The target is a histidine kinase from Actinomycetes, possibly a single domain of it.

Target sequence: MQASSLSTSVEEPHGLAAAVENLSGRSALPVTVDIRLPRRLPLSVETTAYFVIAEALTNAAKHSEANRTEVHARLHTDILALSISDDGVGGATPEAGTGLIGLADRVAVADGRLRISSPQGGPTLLRVESPCR

Starting nanobody, numbered sequentially rather than by an antibody scheme: QVQLVESGGGLVQAGGSLRLSCAASGSISSDNTRGWYRQAPGKQRELVATIDSGGSTKYADSVKGRFTISRDNAKNTVYLQMNSLKPEDTAVYYCRHLQWADNILEEYWGQGTQVTVSS

Co-folded model of the target and the binder:
Amino acid sequence: MQASSLSTSVEEPHGLAAAVENLSGRSALPVTVDIRLPRRLPLSVETTAYFVIAEALTNAAKHSEANRTEVHARLHTDILALSISDDGVGGATPEAGTGLIGLADRVAVADGRLRISSPQGGPTLLRVESPCR
Amino acid sequence: QVQLVESGGGLVQAGGSLRLSCAASGSISSDNTRGWYRQAPGKQRELVATIDSGGSTKYADSVKGRFTISRDNAKNTVYLQMNSLKPEDTAVYYCRHLQWADNILEEYWGQGTQVTVSS
Repeated sequence: MQASSLSTSVEEPHGLAAAVENLSGRSALPVTVDIRLPRRLPLSVETTAYFVIAEALTNAAKHSEANRTEVHARLHTDILALSISDDGVGGATPEAGTGLIGLADRVAVADGRLRISSPQGGPTLLRVESPCR
Repeated sequence: QVQLVESGGGLVQAGGSLRLSCAASGSISSDNTRGWYRQAPGKQRELVATIDSGGSTKYADSVKGRFTISRDNAKNTVYLQMNSLKPEDTAVYYCRHLQWADNILEEYWGQGTQVTVSS
């Protein structure tokens, strides 16, 4: 397992999009991946984005009763705009063991901003904006 | 919506002390985690200290024993008491307010306050 992790790392020459496509192929749920980035991003930004996507997909599979997920990423004026959504039942909370506070902390260290919306009845939407210099 | 105002930064000699304050106003949820981050020129932002709504705290190893985070819920204010300051503590200090309200996790940041520690 550890030897095969090279194909899932943004540290390889493949970048975030390739890493996320690989991750989506291993997901328990169908994942629509729409990542359109004109260039490689700073390593810290790519690594944080990958972590956020991986955690969001895990949460959808374990907690949401979702049938599908969507991952979108764009670069606008040197700001990565990332969103992950699922069509599940919503109602995510910090108390549900979803790691949301830790996720926010990880994003903050990368100088990013996090917003999560998860109303009862769904959907769950996670958005990250990260500066790329 | 939440607005944060930091204060208490400034110039201080090594070994000295400062107390930073971060007052929050607006729609404050009781379910929140407050904290301080810092960023020195040319370095990545780093977490300094956090405090949750129950009073549980977390500190970076570099500040343990010297810095203390606390909160006054009546004033919606969080404090960072910084003792035994070192030149390495020189940075812009940002407060962060993270709250859960109406099934939304929202994050707010102050504009930052400069702390400069001279040798």

All structures and binding effects here are computed predictions, not experimental findings.

## Trial 1

Problem: What does L98->F in the binder's CDR3 do?

Solution: It is predicted to bind far worse than the starting design, which remains the current lead. Leucine lies against target I101 and A104, while the variant cannot be placed reliably. A rigid ring may be too bulky beside this helix.

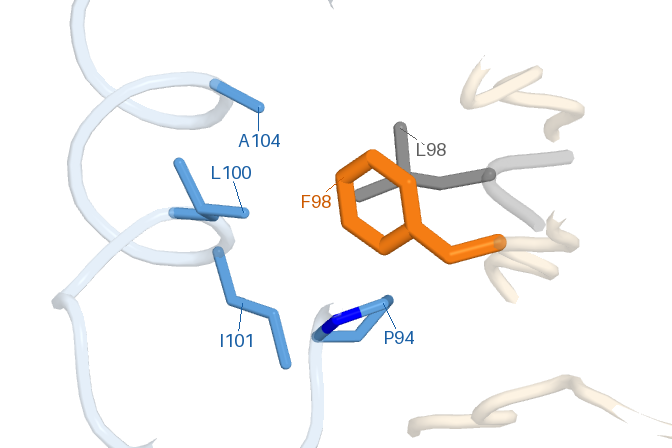
L98->F near target I101 and A104, with the old side chain gray, the new one orange and target residues blue. These views use one predicted model apiece and draw its polar contacts as dashes; the text counts only contacts that most of the models share.

## Trial 2

Problem: How does N103->L + L105->I in CDR3 fare?

Solution: The pair scores far below the current lead and is dropped. Binder N103 and L105 form backbone hydrogen bonds with target S118 and I116, respectively, much like paired strands. The variant's position is uncertain; either side chain might disturb that pairing.

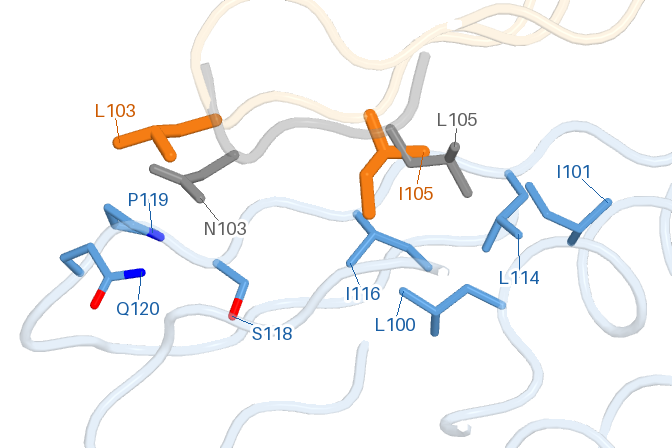
N103->L + L105->I laid onto the earlier pose, near target I116, S118 and P119.

## Trial 3

Problem: What follows from I104->V + E106->P in CDR3?

Solution: The modelled interface deteriorates sharply, so neither is kept. Binder I104 touches target S117, binder E106 has no steady partner, and the variant finds no dependable placement. Valine shortens the side chain and proline constrains the backbone; either could be responsible.

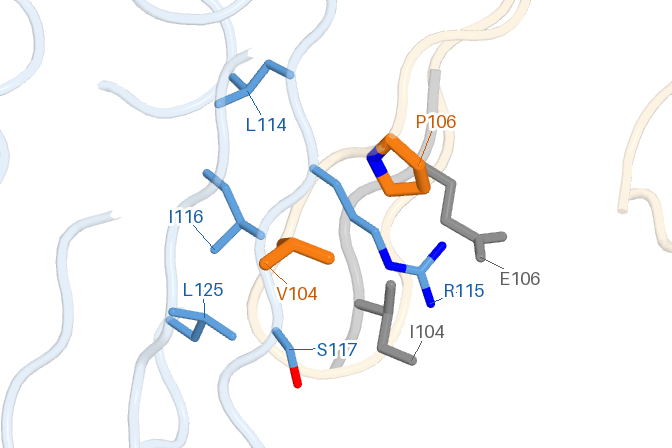
I104->V + E106->P laid onto the earlier pose, near target R115, I116 and S117.

## Trial 4

Problem: What is the effect of D31->I in CDR1?

Solution: It is expected to help, and this variant becomes the current lead. Aspartate sits near the like charge of target E95, whereas isoleucine rests against that residue, probably relieving repulsion. Elsewhere, binder K58 gains a salt bridge with target D105, binder R96 a hydrogen bond to the target A104 backbone, and binder I104 contact with target R115.

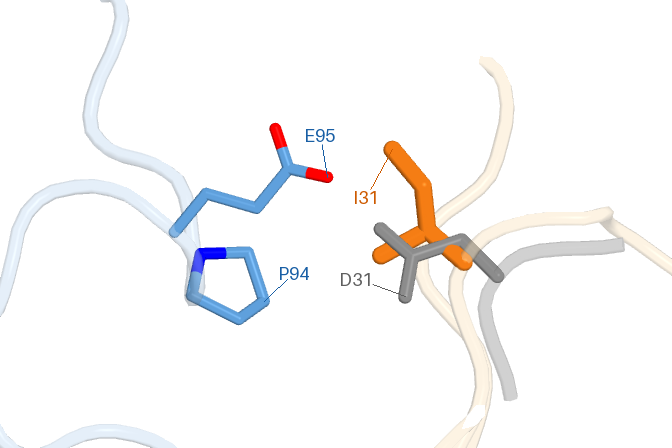
D31->I beside target P94 and E95.

## Trial 5

Problem: How does I31->D + E107->L, spanning CDR1 and CDR3, compare?

Solution: It scores far below the current lead and is discarded. Binder I31 touches target E95, and binder E107 grazes target G112, R113 and L114; the variant's placement is unreliable. Restoring aspartate alone would simply recreate the starting design, which does dock, so leucine probably contributes to the loss.

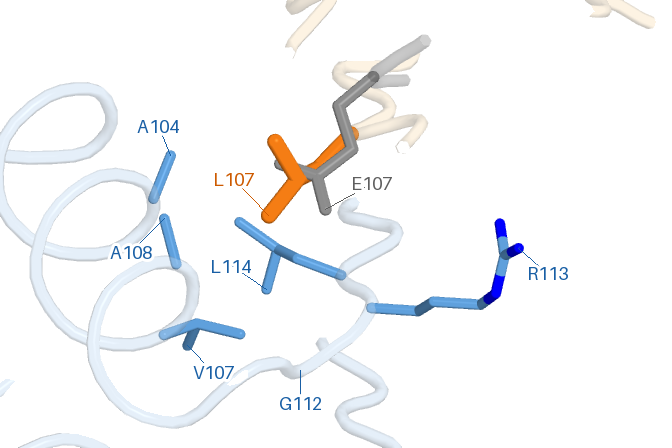
E107->L near target G112, R113 and L114.

## Trial 6

Problem: What happens with W100->I in CDR3?

Solution: It is predicted to be very harmful, so tryptophan stays. The ring covers the target loop at A92, T93 and P94, and without it no clear docking emerges. A small, branched side chain may be unable to replace a flat face against proline.

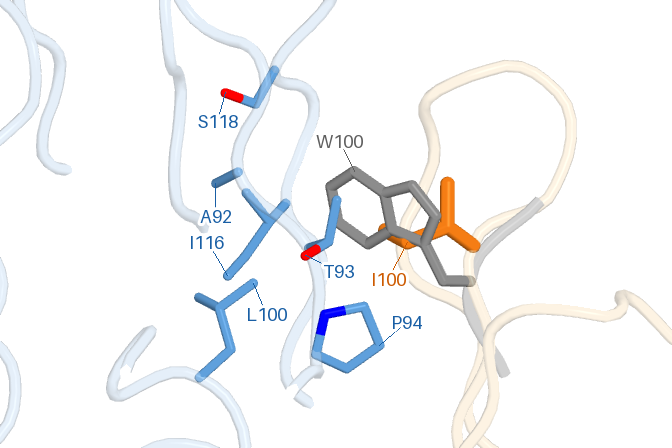
W100->I near target A92, T93 and P94.

## Trial 7

Problem: What does L105->I + E107->D in CDR3 do?

Solution: The pair is expected to hurt badly and is set aside. Binder L105 lies against target I116 and pairs with its backbone, while binder E107 only brushes target G112 to L114. The variant's arrangement is unresolved. Isoleucine at 105 also appears in trial 2, making it a suspect, though it is never tested alone.

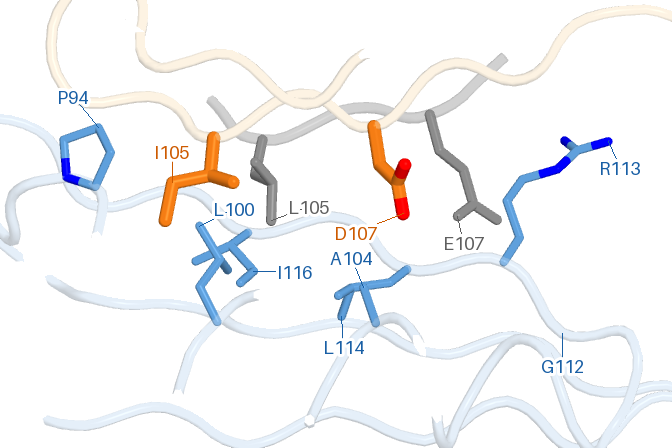
L105->I + E107->D near target R113, L114 and I116.

## Trial 8

Problem: How does R96->H + L105->K in CDR3 perform?

Solution: It is predicted to bind far worse, leaving the current lead unchanged. Binder R96 forms a salt bridge with target D105 and a hydrogen bond to the target A104 backbone. Histidine is shorter and mostly neutral, while lysine brings charge toward hydrophobic target I116. Either could explain why the variant cannot be positioned with confidence.

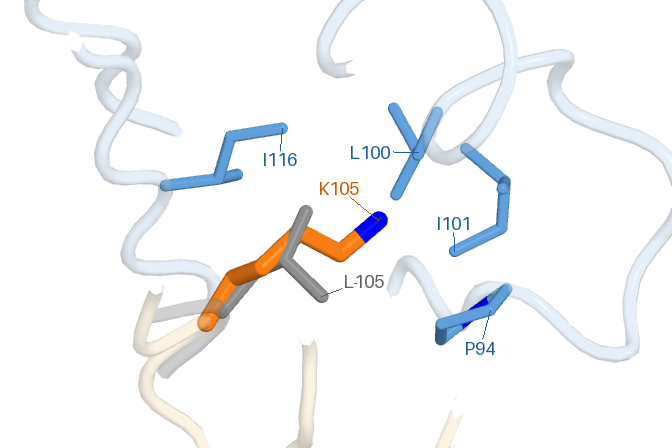
L105->K laid onto the earlier pose, near target L100, I101 and I116.

## Trial 9

Problem: What is the effect of N103->I in CDR3?

Solution: The modelled interface deteriorates greatly, and the mutation is dropped. Asparagine touches target S118 and P119 and bonds backbone to backbone with S118. The variant has no trustworthy placement, perhaps because branching near the backbone disfavors the shape this loop needs.

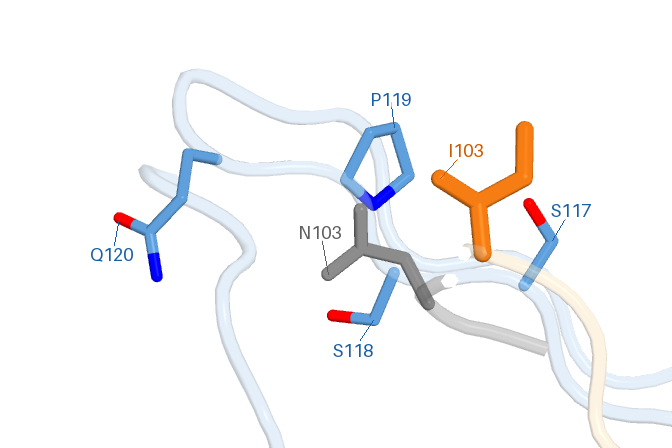
N103->I laid onto the earlier pose, near target S118 and P119.

## Trial 10

Problem: How does L105->A in CDR3 fare?

Solution: It scores far below the current lead, so leucine stays. Alanine could in principle keep the backbone bond to target I116, yet the docking becomes uncertain. This suggests that leucine's side-chain contact with I116 matters too.

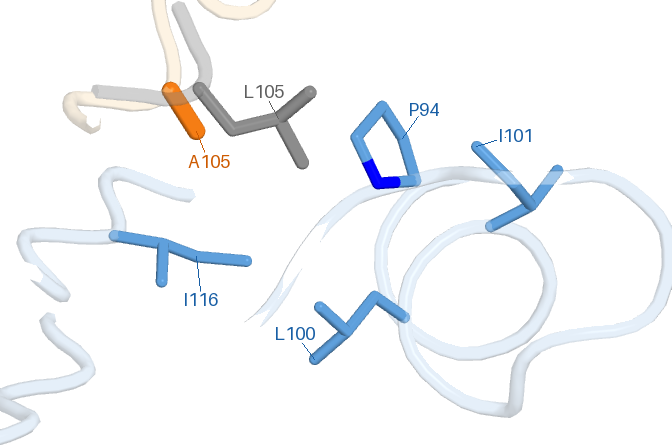
L105->A near target L100, I101 and I116.

## Trial 11

Problem: What follows from W100->F + N103->G in CDR3?

Solution: The pair is predicted to bind better, and both mutations enter the current lead. Phenylalanine preserves tryptophan's contacts with target A92, T93 and P94, consistent with a preference for an aromatic face. Glycine gives up asparagine's packing against target S118 and P119 but retains the backbone bond to S118, and its flexibility may ease the loop's bend. Neither can be credited separately.

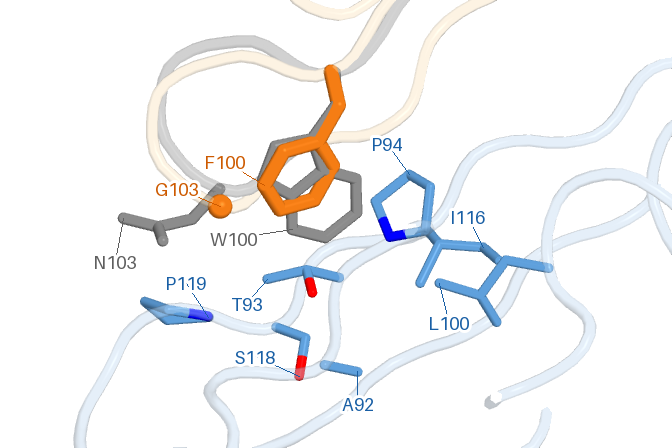
W100->F + N103->G near target A92, T93, P94 and S118.

## Trial 12

Problem: What does E107->M in CDR3 do?

Solution: The modelled interface improves, and methionine joins the current lead. Glutamate lies against target R113, whereas methionine nestles among target A104, V107, A108 and L114 and gains a backbone hydrogen bond with L114. Its flexible, unbranched chain may fit this hydrophobic patch where leucine or aspartate would not, although those appear only alongside other mutations.

The framework contacts shift too. Binder Y37 now touches target V109, while binder Q39 hydrogen-bonds to target D111 and binder R45 leans against it. Binder Y37 and L47 lose their contacts with target D105, and binder I31 leaves target E95.

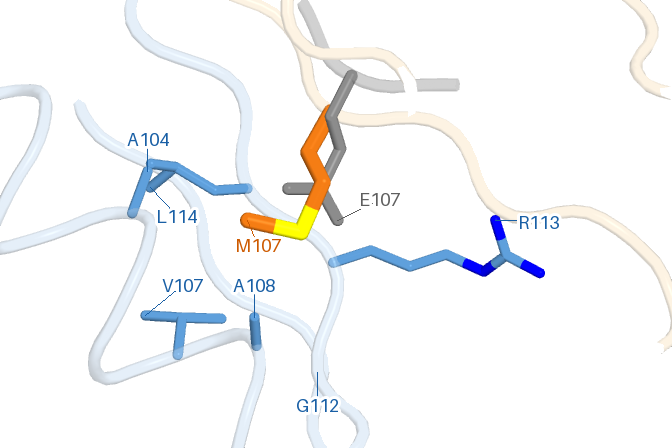
E107->M among target A104, V107, A108 and L114.

## Trial 13

Problem: How does F100->K + L105->V in CDR3 compare?

Solution: It is expected to hurt considerably and is not kept. Lysine replaces the ring over target T93 and P94, touching target A92 and P94 and hydrogen-bonding to the A92 and S118 backbones. Valine keeps leucine's contacts with target L100 and I116, including the backbone bond, and adds target P94.

Binder I31 and T33 also reach target P94. However, binder Y37 trades target A108 and V109 for a hydrogen bond to target D105, and binder Q39 loses target D111. Poorer framework seating may outweigh the gains, but neither mutation can be singled out.

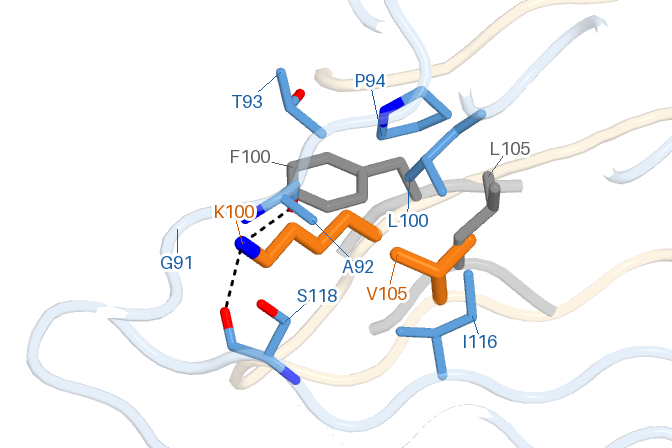
F100->K + L105->V near target A92, P94, L100, I116 and S118.

## Trial 14

Problem: What happens with L98->I + I104->S in CDR3?

Solution: The pair scores far below the current lead and is discarded. Binder L98 meets target A104, and binder I104 lies across target R115 and S117. The variant cannot be docked reliably, which could reflect altered branching at 98, lost nonpolar bulk at 104, or both.

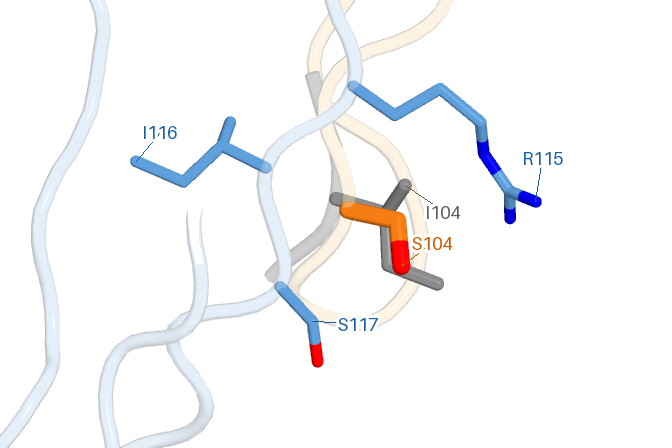
I104->S near target R115, I116 and S117.

## Trial 15

Problem: What is the effect of L98->W in CDR3?

Solution: It is predicted to be very harmful, so leucine remains. Its contact with target A104 gives way to an uncertain placement. Together with phenylalanine in trial 1, this suggests too little room for an aromatic ring.

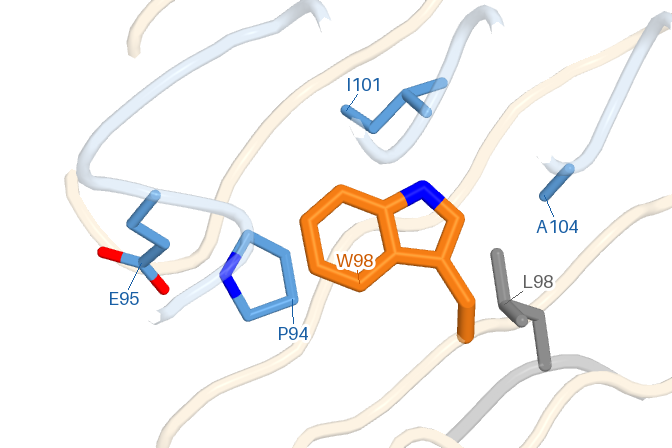
L98->W near target I101 and A104.

## Trial 16

Problem: How does L105->F in CDR3 perform?

Solution: The modelled interface deteriorates steeply, and the current lead stands. Leucine touches target L100 and I116 while pairing with the I116 backbone; the variant has no convincing placement. Since alanine also fares badly, the site seems to require a close fit of size and shape.

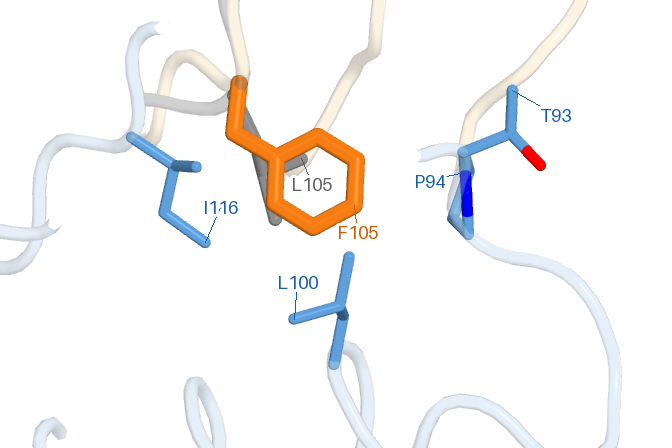
L105->F near target L100 and I116.

## What this target wants

The best design carries D31->I + W100->F + N103->G + E107->M. It scores far above the starting design, and its interface is predicted with confidence.

Final sequence: QVQLVESGGGLVQAGGSLRLSCAASGSISSINTRGWYRQAPGKQRELVATIDSGGSTKYADSVKGRFTISRDNAKNTVYLQMNSLKPEDTAVYYCRHLQFADGILEMYWGQGTQVTVSS

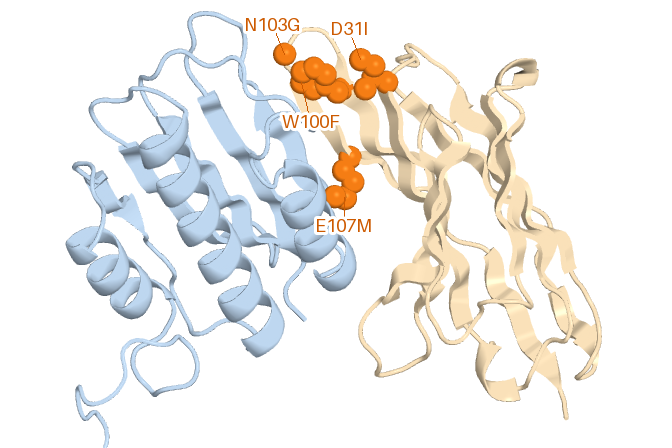
The final complex, with the target pale blue, the binder pale orange and side chains that differ from the start as orange spheres.

The predictions favor a CDR3 running along the target's strand, with binder G103, L105 and M107 pairing backbone to backbone with target S118, I116 and L114. They favor leucine at binder 98 and 105, an aromatic ring at 100 over target T93 and P94, glycine or asparagine at 103, and methionine at 107 reaching the hydrophobic patch between helix and strand. Binder I104 covers target R115 and S117.

Salt bridges complete the modelled site, joining binder R96, E106 and R45 to target D105, R115 and D111, respectively. The framework also contributes, with binder Y37 and W109 against target A108, and binder Q39 and Q44 hydrogen-bonding to target D111 and the V109 backbone.

The predictions argue against aromatic rings at binder 98 or 105, alanine at 105, and isoleucine at 100 or 103. They also disfavor aspartate at binder 31 near target E95, although the isoleucine replacing it makes no steady contact in the final design.